The target was a ubiquitin-like domain-containing protein from Gemmatimonadaceae, possibly a single domain of it, with the sequence: MSGFPNTLRVRPGILSVTPNGAPAVWTLRVQAADAWDAVRVECTPDTTVRAMKQAAMADLLPDIEHHEQYLVKLRGAEIFNEALTLQQAGALNASTLFLTSRRRRPVR

The starting design was a 76-residue minibinder with the sequence: SNLERRYRRLVSRIGERLGRLYLRLRRKGYSNREIARILSRILKRIYARERRAGMPMEYADTMHNGFDYKLDQIAQ

Here is the predicted structure of the unmutated complex.
């Protein structure tokens, strides 16, 4: 299991995701396993998980058209209700959230 | 940086310990799915301990995310 966290790259830019133009008061990171990258996101506790996810995916995974194919985890737990605010979901300033693909869907 | 290098070494040691435990549980006959559940519980305890010992949240979260990803792959 060694070595994995040592390869994570943090991109130099910062995304801004604030509701209704509110001033950013948090900075967090969104880490994508598929890209082994993270991007910094300035936001507020009232920013929704969905808004954060959409902005981060547009930067980290621009070729993915269907964002529902990815889930967001916080400290190992999926955030099932992406309409929650970051605060409601249990995020803190400086949290690193995790984007990963869902399991393969059955072929029909 | 010196801080990044220190935490990389710590995370590497944690990974080696989890890897040794994985092999031990395999030899005892546990399935990969069972092992992933056991190691996930241990990872949560490791996260809490390292946070209490002063590991910055961004390093602890990155460590947790990395090991959680590997455990998910094993469980599939």
């Amino acid at each position: 299991m060694s070595g994995f966290p040592n390869t994570l790259r943090v991109r130099p830019g910062i995304l801004s995701v604030t509701p209704n133009g509110a001033p950013a008061v948090w900075t967090l990171r969104v880490q994508a396993a598929d890209a082994w990258d993270a991007v910094r996101v300035e936001c507020t506790p009232d920013t929704t998980v969905r808004a954060m996810k959409q902005a981060a995916m547009a930067d980290l995974l621009p070729d993915i058209e269907h964002h529902e194919q990815y889930l967001v985890k916080l400290r190992g737990a999926e955030i099932f209700n992406e309409a929650l605010t970051l605060q409601q979901a249990g995020a803190l300033n400086a949290s690193t959230l995790f984007l990963t693909s869902r399991r393969r869907r059955p072929v029909r | 940086s010196n801080l990044e290098r220190r935490y990389r070494r710590l995370v590497s040691r944690i990974g080696e310990r989890l890897g040794r435990l994985y092999l031990r549980l395999r030899r005892k006959g546990y399935s990969n799915r069972e092992i992933a559940r056991i190691l996930s519980r241990i990872l949560k305890r490791i996260y809490a301990r390292e946070r209490r010992a002063g590991m910055p949240m961004e390093y602890a979260d990155t460590m947790h995310n990395g090991f959680d990803y590997k455990l998910d792959q094993i469980a599939q």

The site combined target strands, including Arg29, Gln31, Lys73, Thr96 and Phe98, with the N-terminal segment and the loops around Arg75 and Ser95. The starting binder engaged it mainly through helix 3. All structures and outcomes were computed rather than measured, so effects on binding are plausible estimates at best. Each design carried one change to the best design so far, termed the reference.

## Design 1: E16R

E16R reversed the charge of Glu16 in binder helix 1, which only grazed target Ser2. The variant's interaction was predicted to gain considerable strength over the starting design, and it became the reference. Arg16 made no stable target contact, but binder Tyr7, Tyr59 and Gln76 now rested against target Asn6, Leu8 and Arg103, respectively. The benefit was therefore probably indirect.

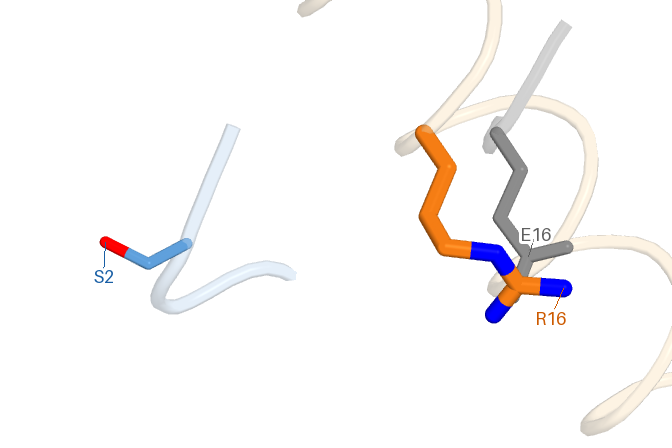
E16R near target Ser2, with the old side chain in gray, the new one in orange and the target in blue. Only one of the repeated predictions is pictured each time, with dashes for its possible hydrogen bonds; the description keeps to bonds found in a majority of the models.

## Design 2: D61T

D61T replaced Asp61 in binder helix 3, which lay against target Thr96 and hydrogen-bonded to its backbone. The change seemed to diminish predicted affinity sharply and was dropped. The binder could no longer be placed reliably on the target. Threonine, branched and uncharged, presumably could not reproduce the carboxylate's bond to the backbone.

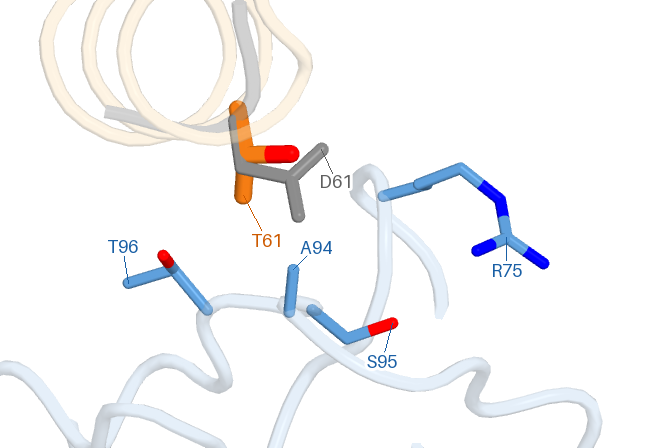
D61T superimposed on the reference pose, with target Arg75, Ala94, Ser95 and Thr96.

## Design 3: H64Y

H64Y enlarged the ring of His64, a helix 3 residue that leaned on target Arg75. In comparison to the reference, this binder showed a loss of predicted affinity and was set aside. Tyr64 still met Arg75, but binder Glu58 lost contact with target Ala94. The bulkier ring may have disturbed the seating of the helix.

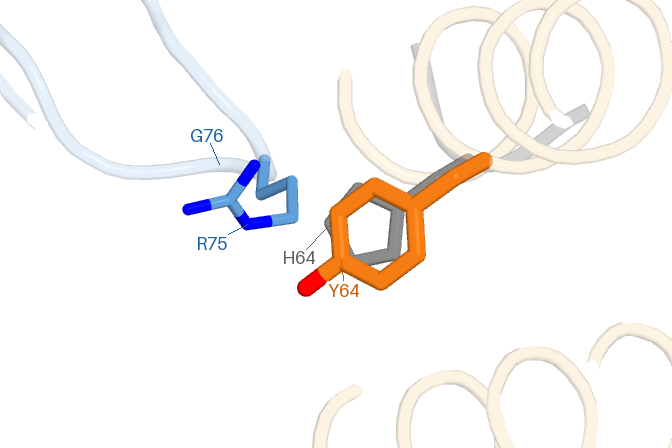
H64Y beside target Arg75 and Gly76.

## Design 4: L18F

L18F altered Leu18 in helix 1, which had no consistent contact with the target. The modelled interaction gained strength over the reference, and the change was retained alongside E16R. Phe18 had no stable target partner either, so the contacts did not explain the gain. Better packing within the binder was one possibility.

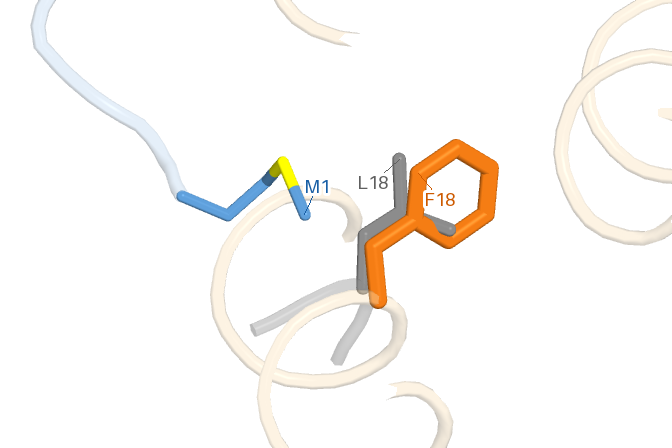
L18F shown with target Met1.

## Design 5: Y7L

Y7L removed the ring of Tyr7 in helix 1, which in the current reference only brushed target Phe4, Pro5 and Asn6. The change appeared to reduce computed affinity greatly, and tyrosine was kept. No dependable binding arrangement emerged. Such light contacts hardly accounted for this, although the ring may have helped position helix 1 against the target's N-terminal segment.

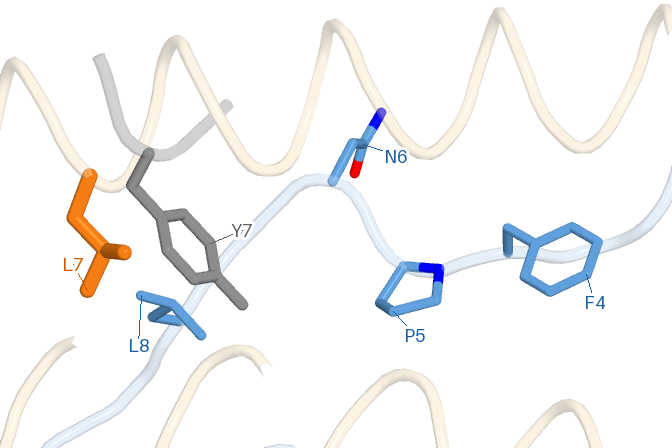
Y7L with target Phe4, Pro5, Asn6 and Leu8.

## Design 6: H64V

H64V put a small, branched side chain in place of the histidine that lay against target Arg75. Relative to the reference, the binder showed a gain in predicted affinity, and H64V joined E16R and L18F. Val64 maintained the Arg75 contact, and binder Asp68 gained packing against target Lys73, although binder Thr62 lost its hydrogen bond to target Arg29. A compact aliphatic group probably suited the arginine's hydrocarbon stem better than a ring did.

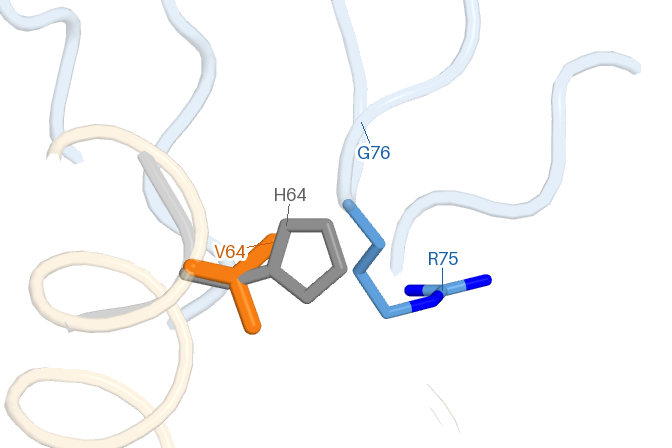
H64V beside target Arg75 and Gly76.

## Design 7: V64Y

V64Y exchanged the new valine, in contact with target Arg75, for tyrosine. The interaction was predicted to lose much of its strength against the reference, so valine stayed. Tyr64 reached both Arg75 and Gly76 of the target, but binder Asp68 lost its packing against target Lys73 and Gly76, and binder Met57 parted from target Leu92. The ring apparently made room for itself at the expense of other contacts along the helix.

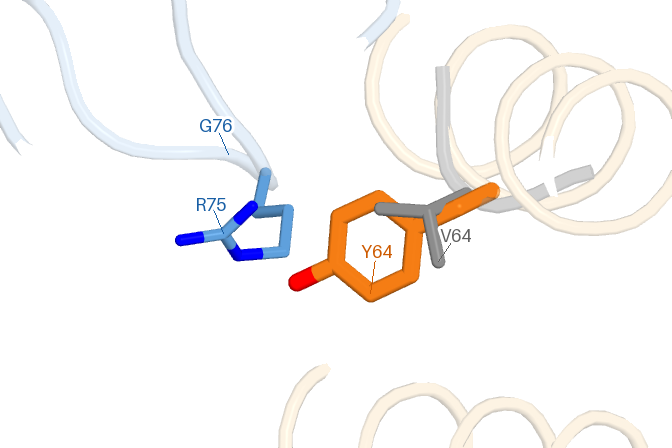
V64Y beside target Arg75 and Gly76.

## Design 8: D68A

D68A shortened Asp68 in helix 3, which sat against target Lys73 and Gly76 and formed a salt bridge with the lysine. The change seemed to weaken predicted affinity markedly and was not adopted. Ala68 made only glancing contact with Gly76. Charge and packing had disappeared together, and a methyl group was perhaps too small to fill this part of the interface.

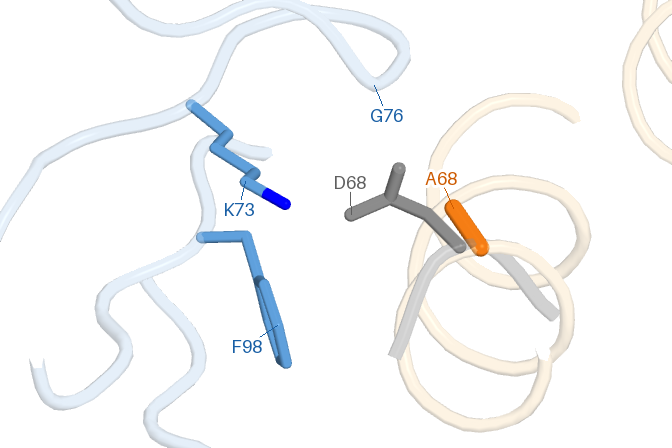
D68A with target Lys73, Gly76 and Phe98.

## Design 9: G19F

G19F added a large side chain at Gly19 in helix 1, a position without stable target contacts. Compared with the reference, the binder showed essentially no change in expected affinity, and glycine remained. Phe19 merely skimmed target Met1, probably burying too little surface to matter.

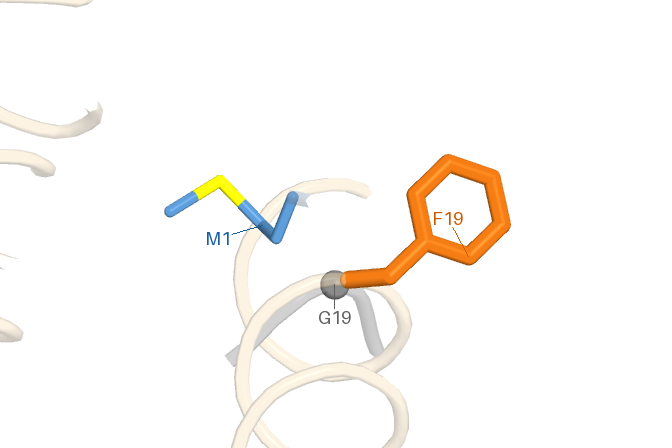
G19F near target Met1.

## Design 10: V64I

V64I added one carbon to binder Val64, which rested on target Arg75. The modelled interaction kept roughly the strength of the reference, which was left unchanged. Ile64 also contacted Arg75, and binder Thr62 regained its hydrogen bond to target Arg29. The position appeared to accept either branched aliphatic residue.

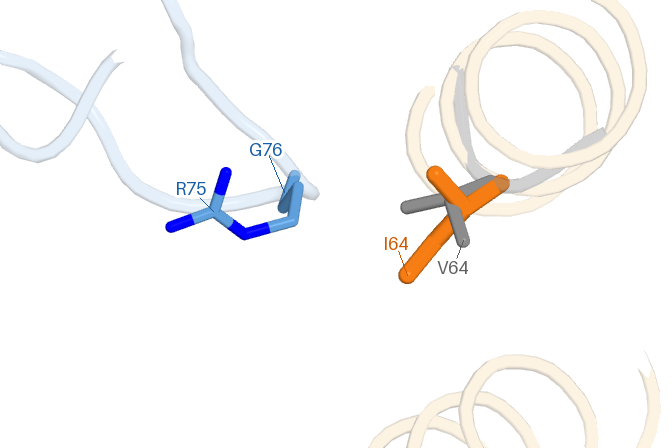
V64I beside target Arg75 and Gly76.

## Design 11: D61T

D61T was applied again, now with L18F and H64V present, to an aspartate that still touched target Thr96 and bonded to its backbone. It appeared to cut predicted affinity severely and was discarded. Once more, no reliable complex was obtained, suggesting that gains elsewhere could not compensate for losing this anchor.

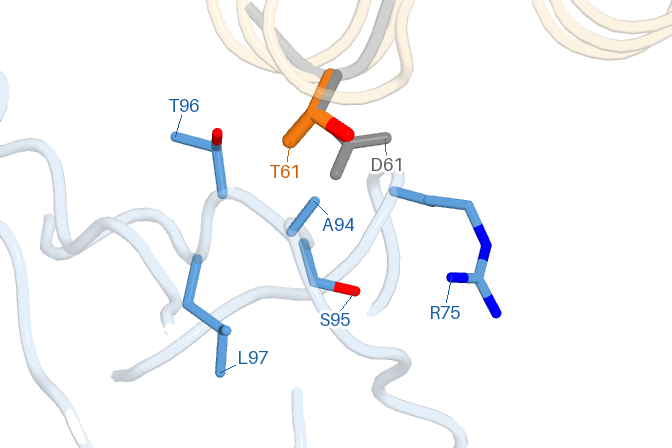
D61T superimposed on the reference pose, with target Arg75 and Ala94 to Leu97.

## Design 12: M57Q

M57Q placed a polar amide at Met57 in helix 3, which lay across target Leu92, Ala94 and Ser95. Against the reference, the binder showed a large loss of computed affinity, so methionine was retained. Gln57 touched the same three residues, and new contacts even appeared, from binder Tyr7, Glu58 and Thr62 to target Pro5, Ala94 and Arg29, respectively. The likely cost was chemical, since an amide gives up water less readily than methionine when it meets a largely nonpolar patch.

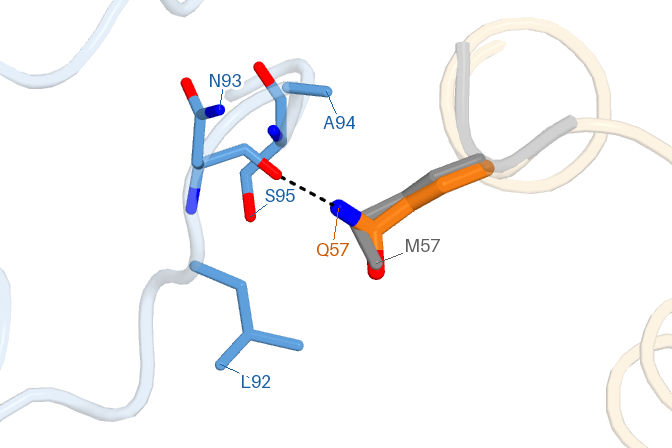
M57Q with target Leu92, Asn93, Ala94 and Ser95.

## Design 13: Y59L

Y59L substituted leucine for Tyr59 in helix 3, a packing partner of target Leu8. The interaction was predicted to remain about as strong as that of the reference, and the change was not carried forward. Leu59 preserved the contact, while binder Tyr7 also reached Leu8 and binder Glu58 met target Ala94. Hydrophobic surface seemed sufficient here, with or without a ring.

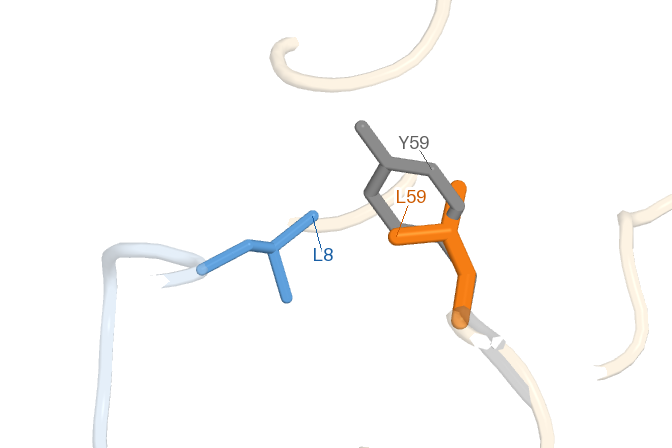
Y59L beside target Leu8.

## Design 14: D61Q

D61Q introduced a longer, neutral side chain at binder Asp61, the hydrogen-bond partner of the target's Thr96 backbone. The change seemed to lower modelled affinity drastically, and aspartate stayed. As with threonine, the binder's placement became uncertain. Both replacements can form hydrogen bonds, so the position probably depended on the particular reach or charge of aspartate.

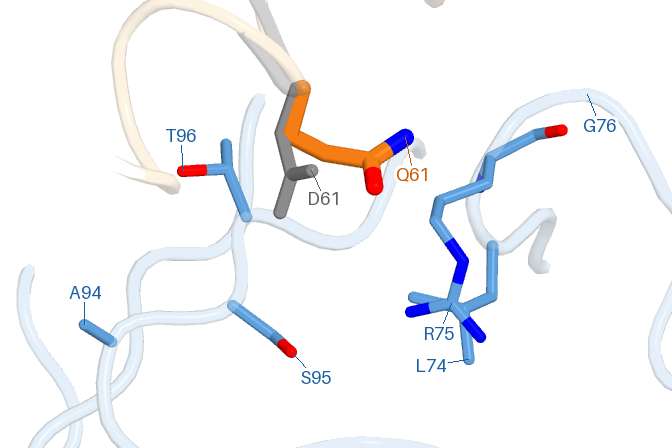
D61Q superimposed on the reference pose, with target Leu74 to Gly76 and Ala94 to Thr96.

## Design 15: D68T

D68T neutralized binder Asp68, which paired with target Lys73 and packed against both it and Gly76. In comparison to the reference, the binder showed little change in predicted affinity, and the reference stood. Thr68 lacked the salt bridge but kept both packing contacts. Set beside the alanine result, this suggested that filling the space mattered more than the charge.

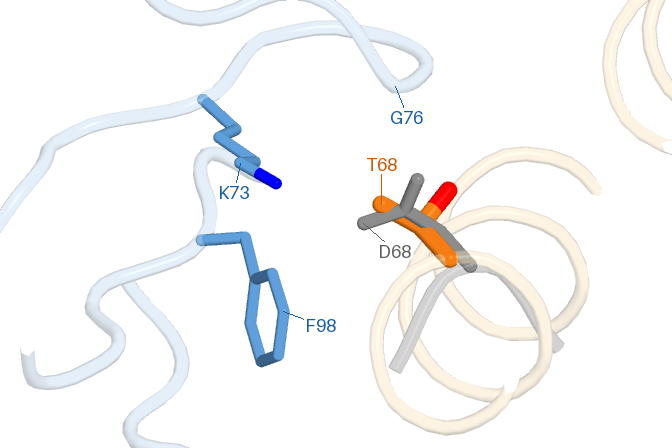
D68T with target Lys73, Gly76 and Phe98.

## Design 16: F67S

F67S put a small polar residue at Phe67 in helix 3, which rested against target Phe4. The computed interaction lost strength against the reference, and the change was dropped. Ser67 still contacted Phe4, and binder Tyr7 gained a hydrogen bond to the backbone of target Pro5. Neither apparently made up for the broad nonpolar surface of the phenyl ring.

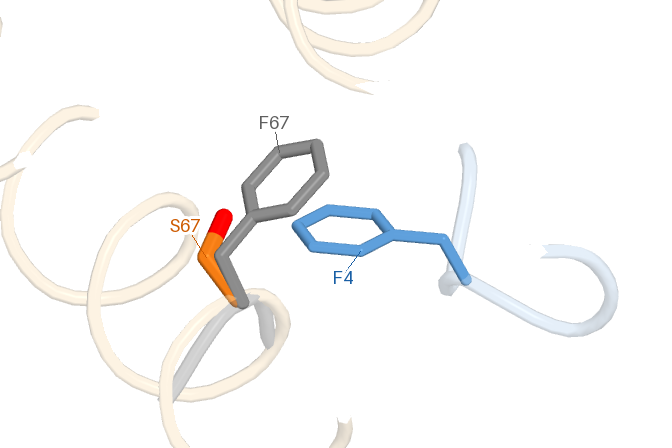
F67S beside target Phe4.

## Design 17: E58D

E58D shortened Glu58 in helix 3, which lay along target Arg29 and formed a salt bridge with it. The change seemed to leave predicted affinity intact but was not taken up. Asp58 preserved both interactions, although binder Tyr7 and Arg8 lost contact with target Asn6. The flexible arginine could presumably accommodate an acid of either length.

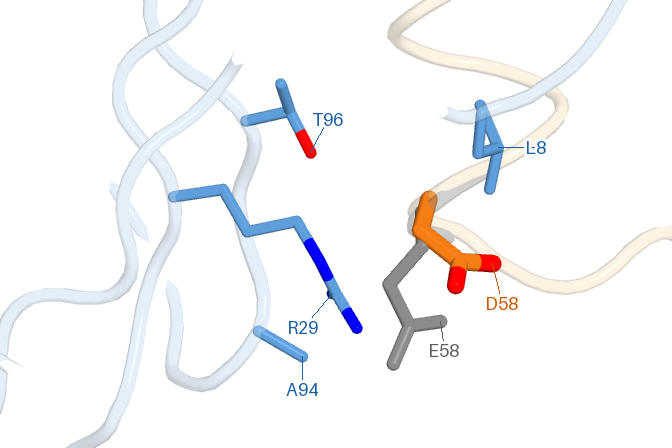
E58D with target Leu8, Arg29, Ala94 and Thr96.

## Design 18: N65M

N65M replaced Asn65 in helix 3, which hydrogen-bonded to target Gln31 and touched target Phe98. Relative to the reference, the binder showed a steep loss of expected affinity, and asparagine was kept. Met65 contacted target Gln31, Thr96 and Phe98 without the hydrogen bond. Binder Arg8 and Tyr69 separated from target Asn6 and Trp36, respectively, although binder Thr62 recovered its bond to target Arg29. Wider packing was probably a poor substitute for a short, well-placed amide.

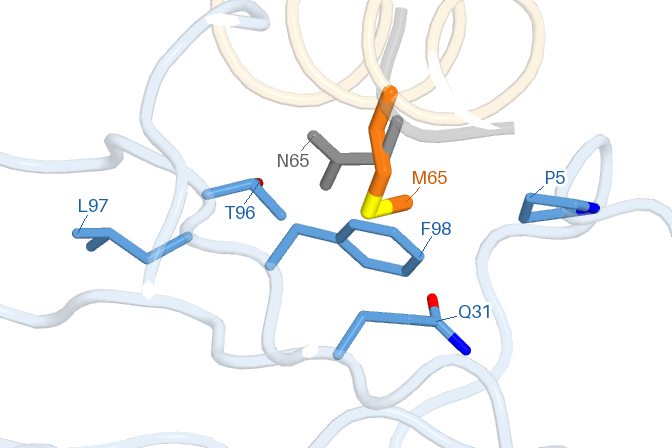
N65M with target Pro5, Gln31, Thr96, Leu97 and Phe98.

## Design 19: Y47A

Y47A truncated Tyr47, which reached from binder helix 2 to target Arg75. The interaction was predicted to be weaker than that of the reference, and tyrosine remained. Ala47 had no lasting target contact, and binder Asp68 lost its packing against target Lys73. The tyrosine had probably helped binder Val64 to enclose Arg75.

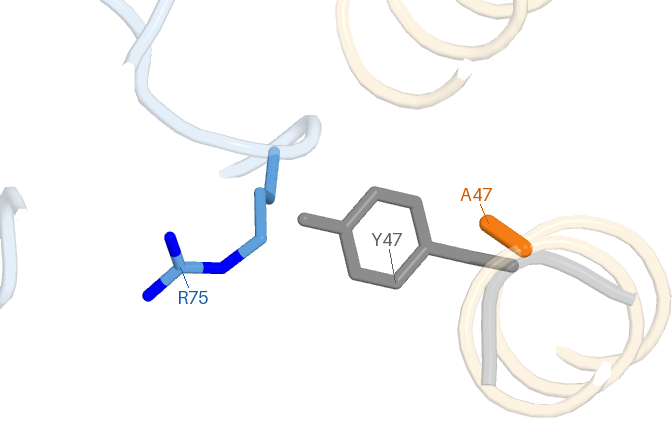
Y47A near target Arg75.

## The resulting design and the target's preferences

The best design overall was design 6, which combined E16R, L18F and H64V. It was predicted to bind far better than the starting design, through a confidently modelled interface, and had the sequence: SNLERRYRRLVSRIGRRFGRLYLRLRRKGYSNREIARILSRILKRIYARERRAGMPMEYADTMVNGFDYKLDQIAQ

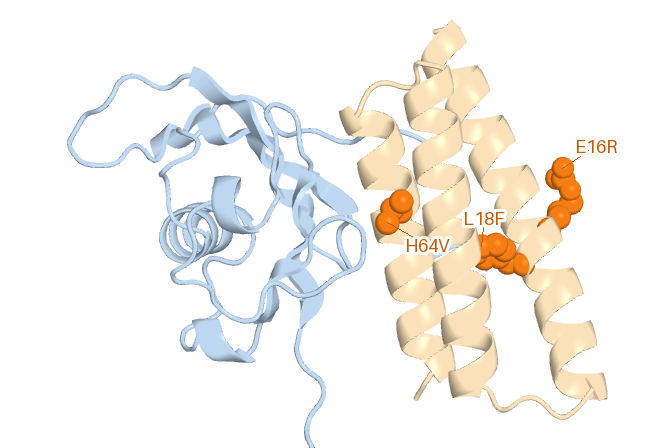
The final complex, with the target in pale blue, the binder in pale orange and side chains that differ from the start as orange spheres.

The predictions favored an interface carried by binder helix 3, with two specific polar residues: Asp61 at the backbone of target Thr96, and Asn65 at target Gln31. Around them, they favored nonpolar binder side chains, namely methionine at 57 against target Leu92 and Ala94, valine or isoleucine at 64 against target Arg75, and phenylalanine at 67 against target Phe4. There was more latitude at binder position 68 (aspartate or threonine against target Lys73 and Gly76), at 58 (either acid opposite target Arg29) and at 59 (tyrosine or leucine on target Leu8).

Beyond that helix, the predictions favored binder Tyr47 beside target Arg75 and binder Tyr7 near the target's N-terminal segment, together with binder Arg16 and Phe18, which seemed to act indirectly. They argued against tyrosine at binder position 64, alanine at 47 or 68, leucine at 7, polar replacements at 57 or 67, and exchanging Asp61 or Asn65, even where the new side chain touched more of the target.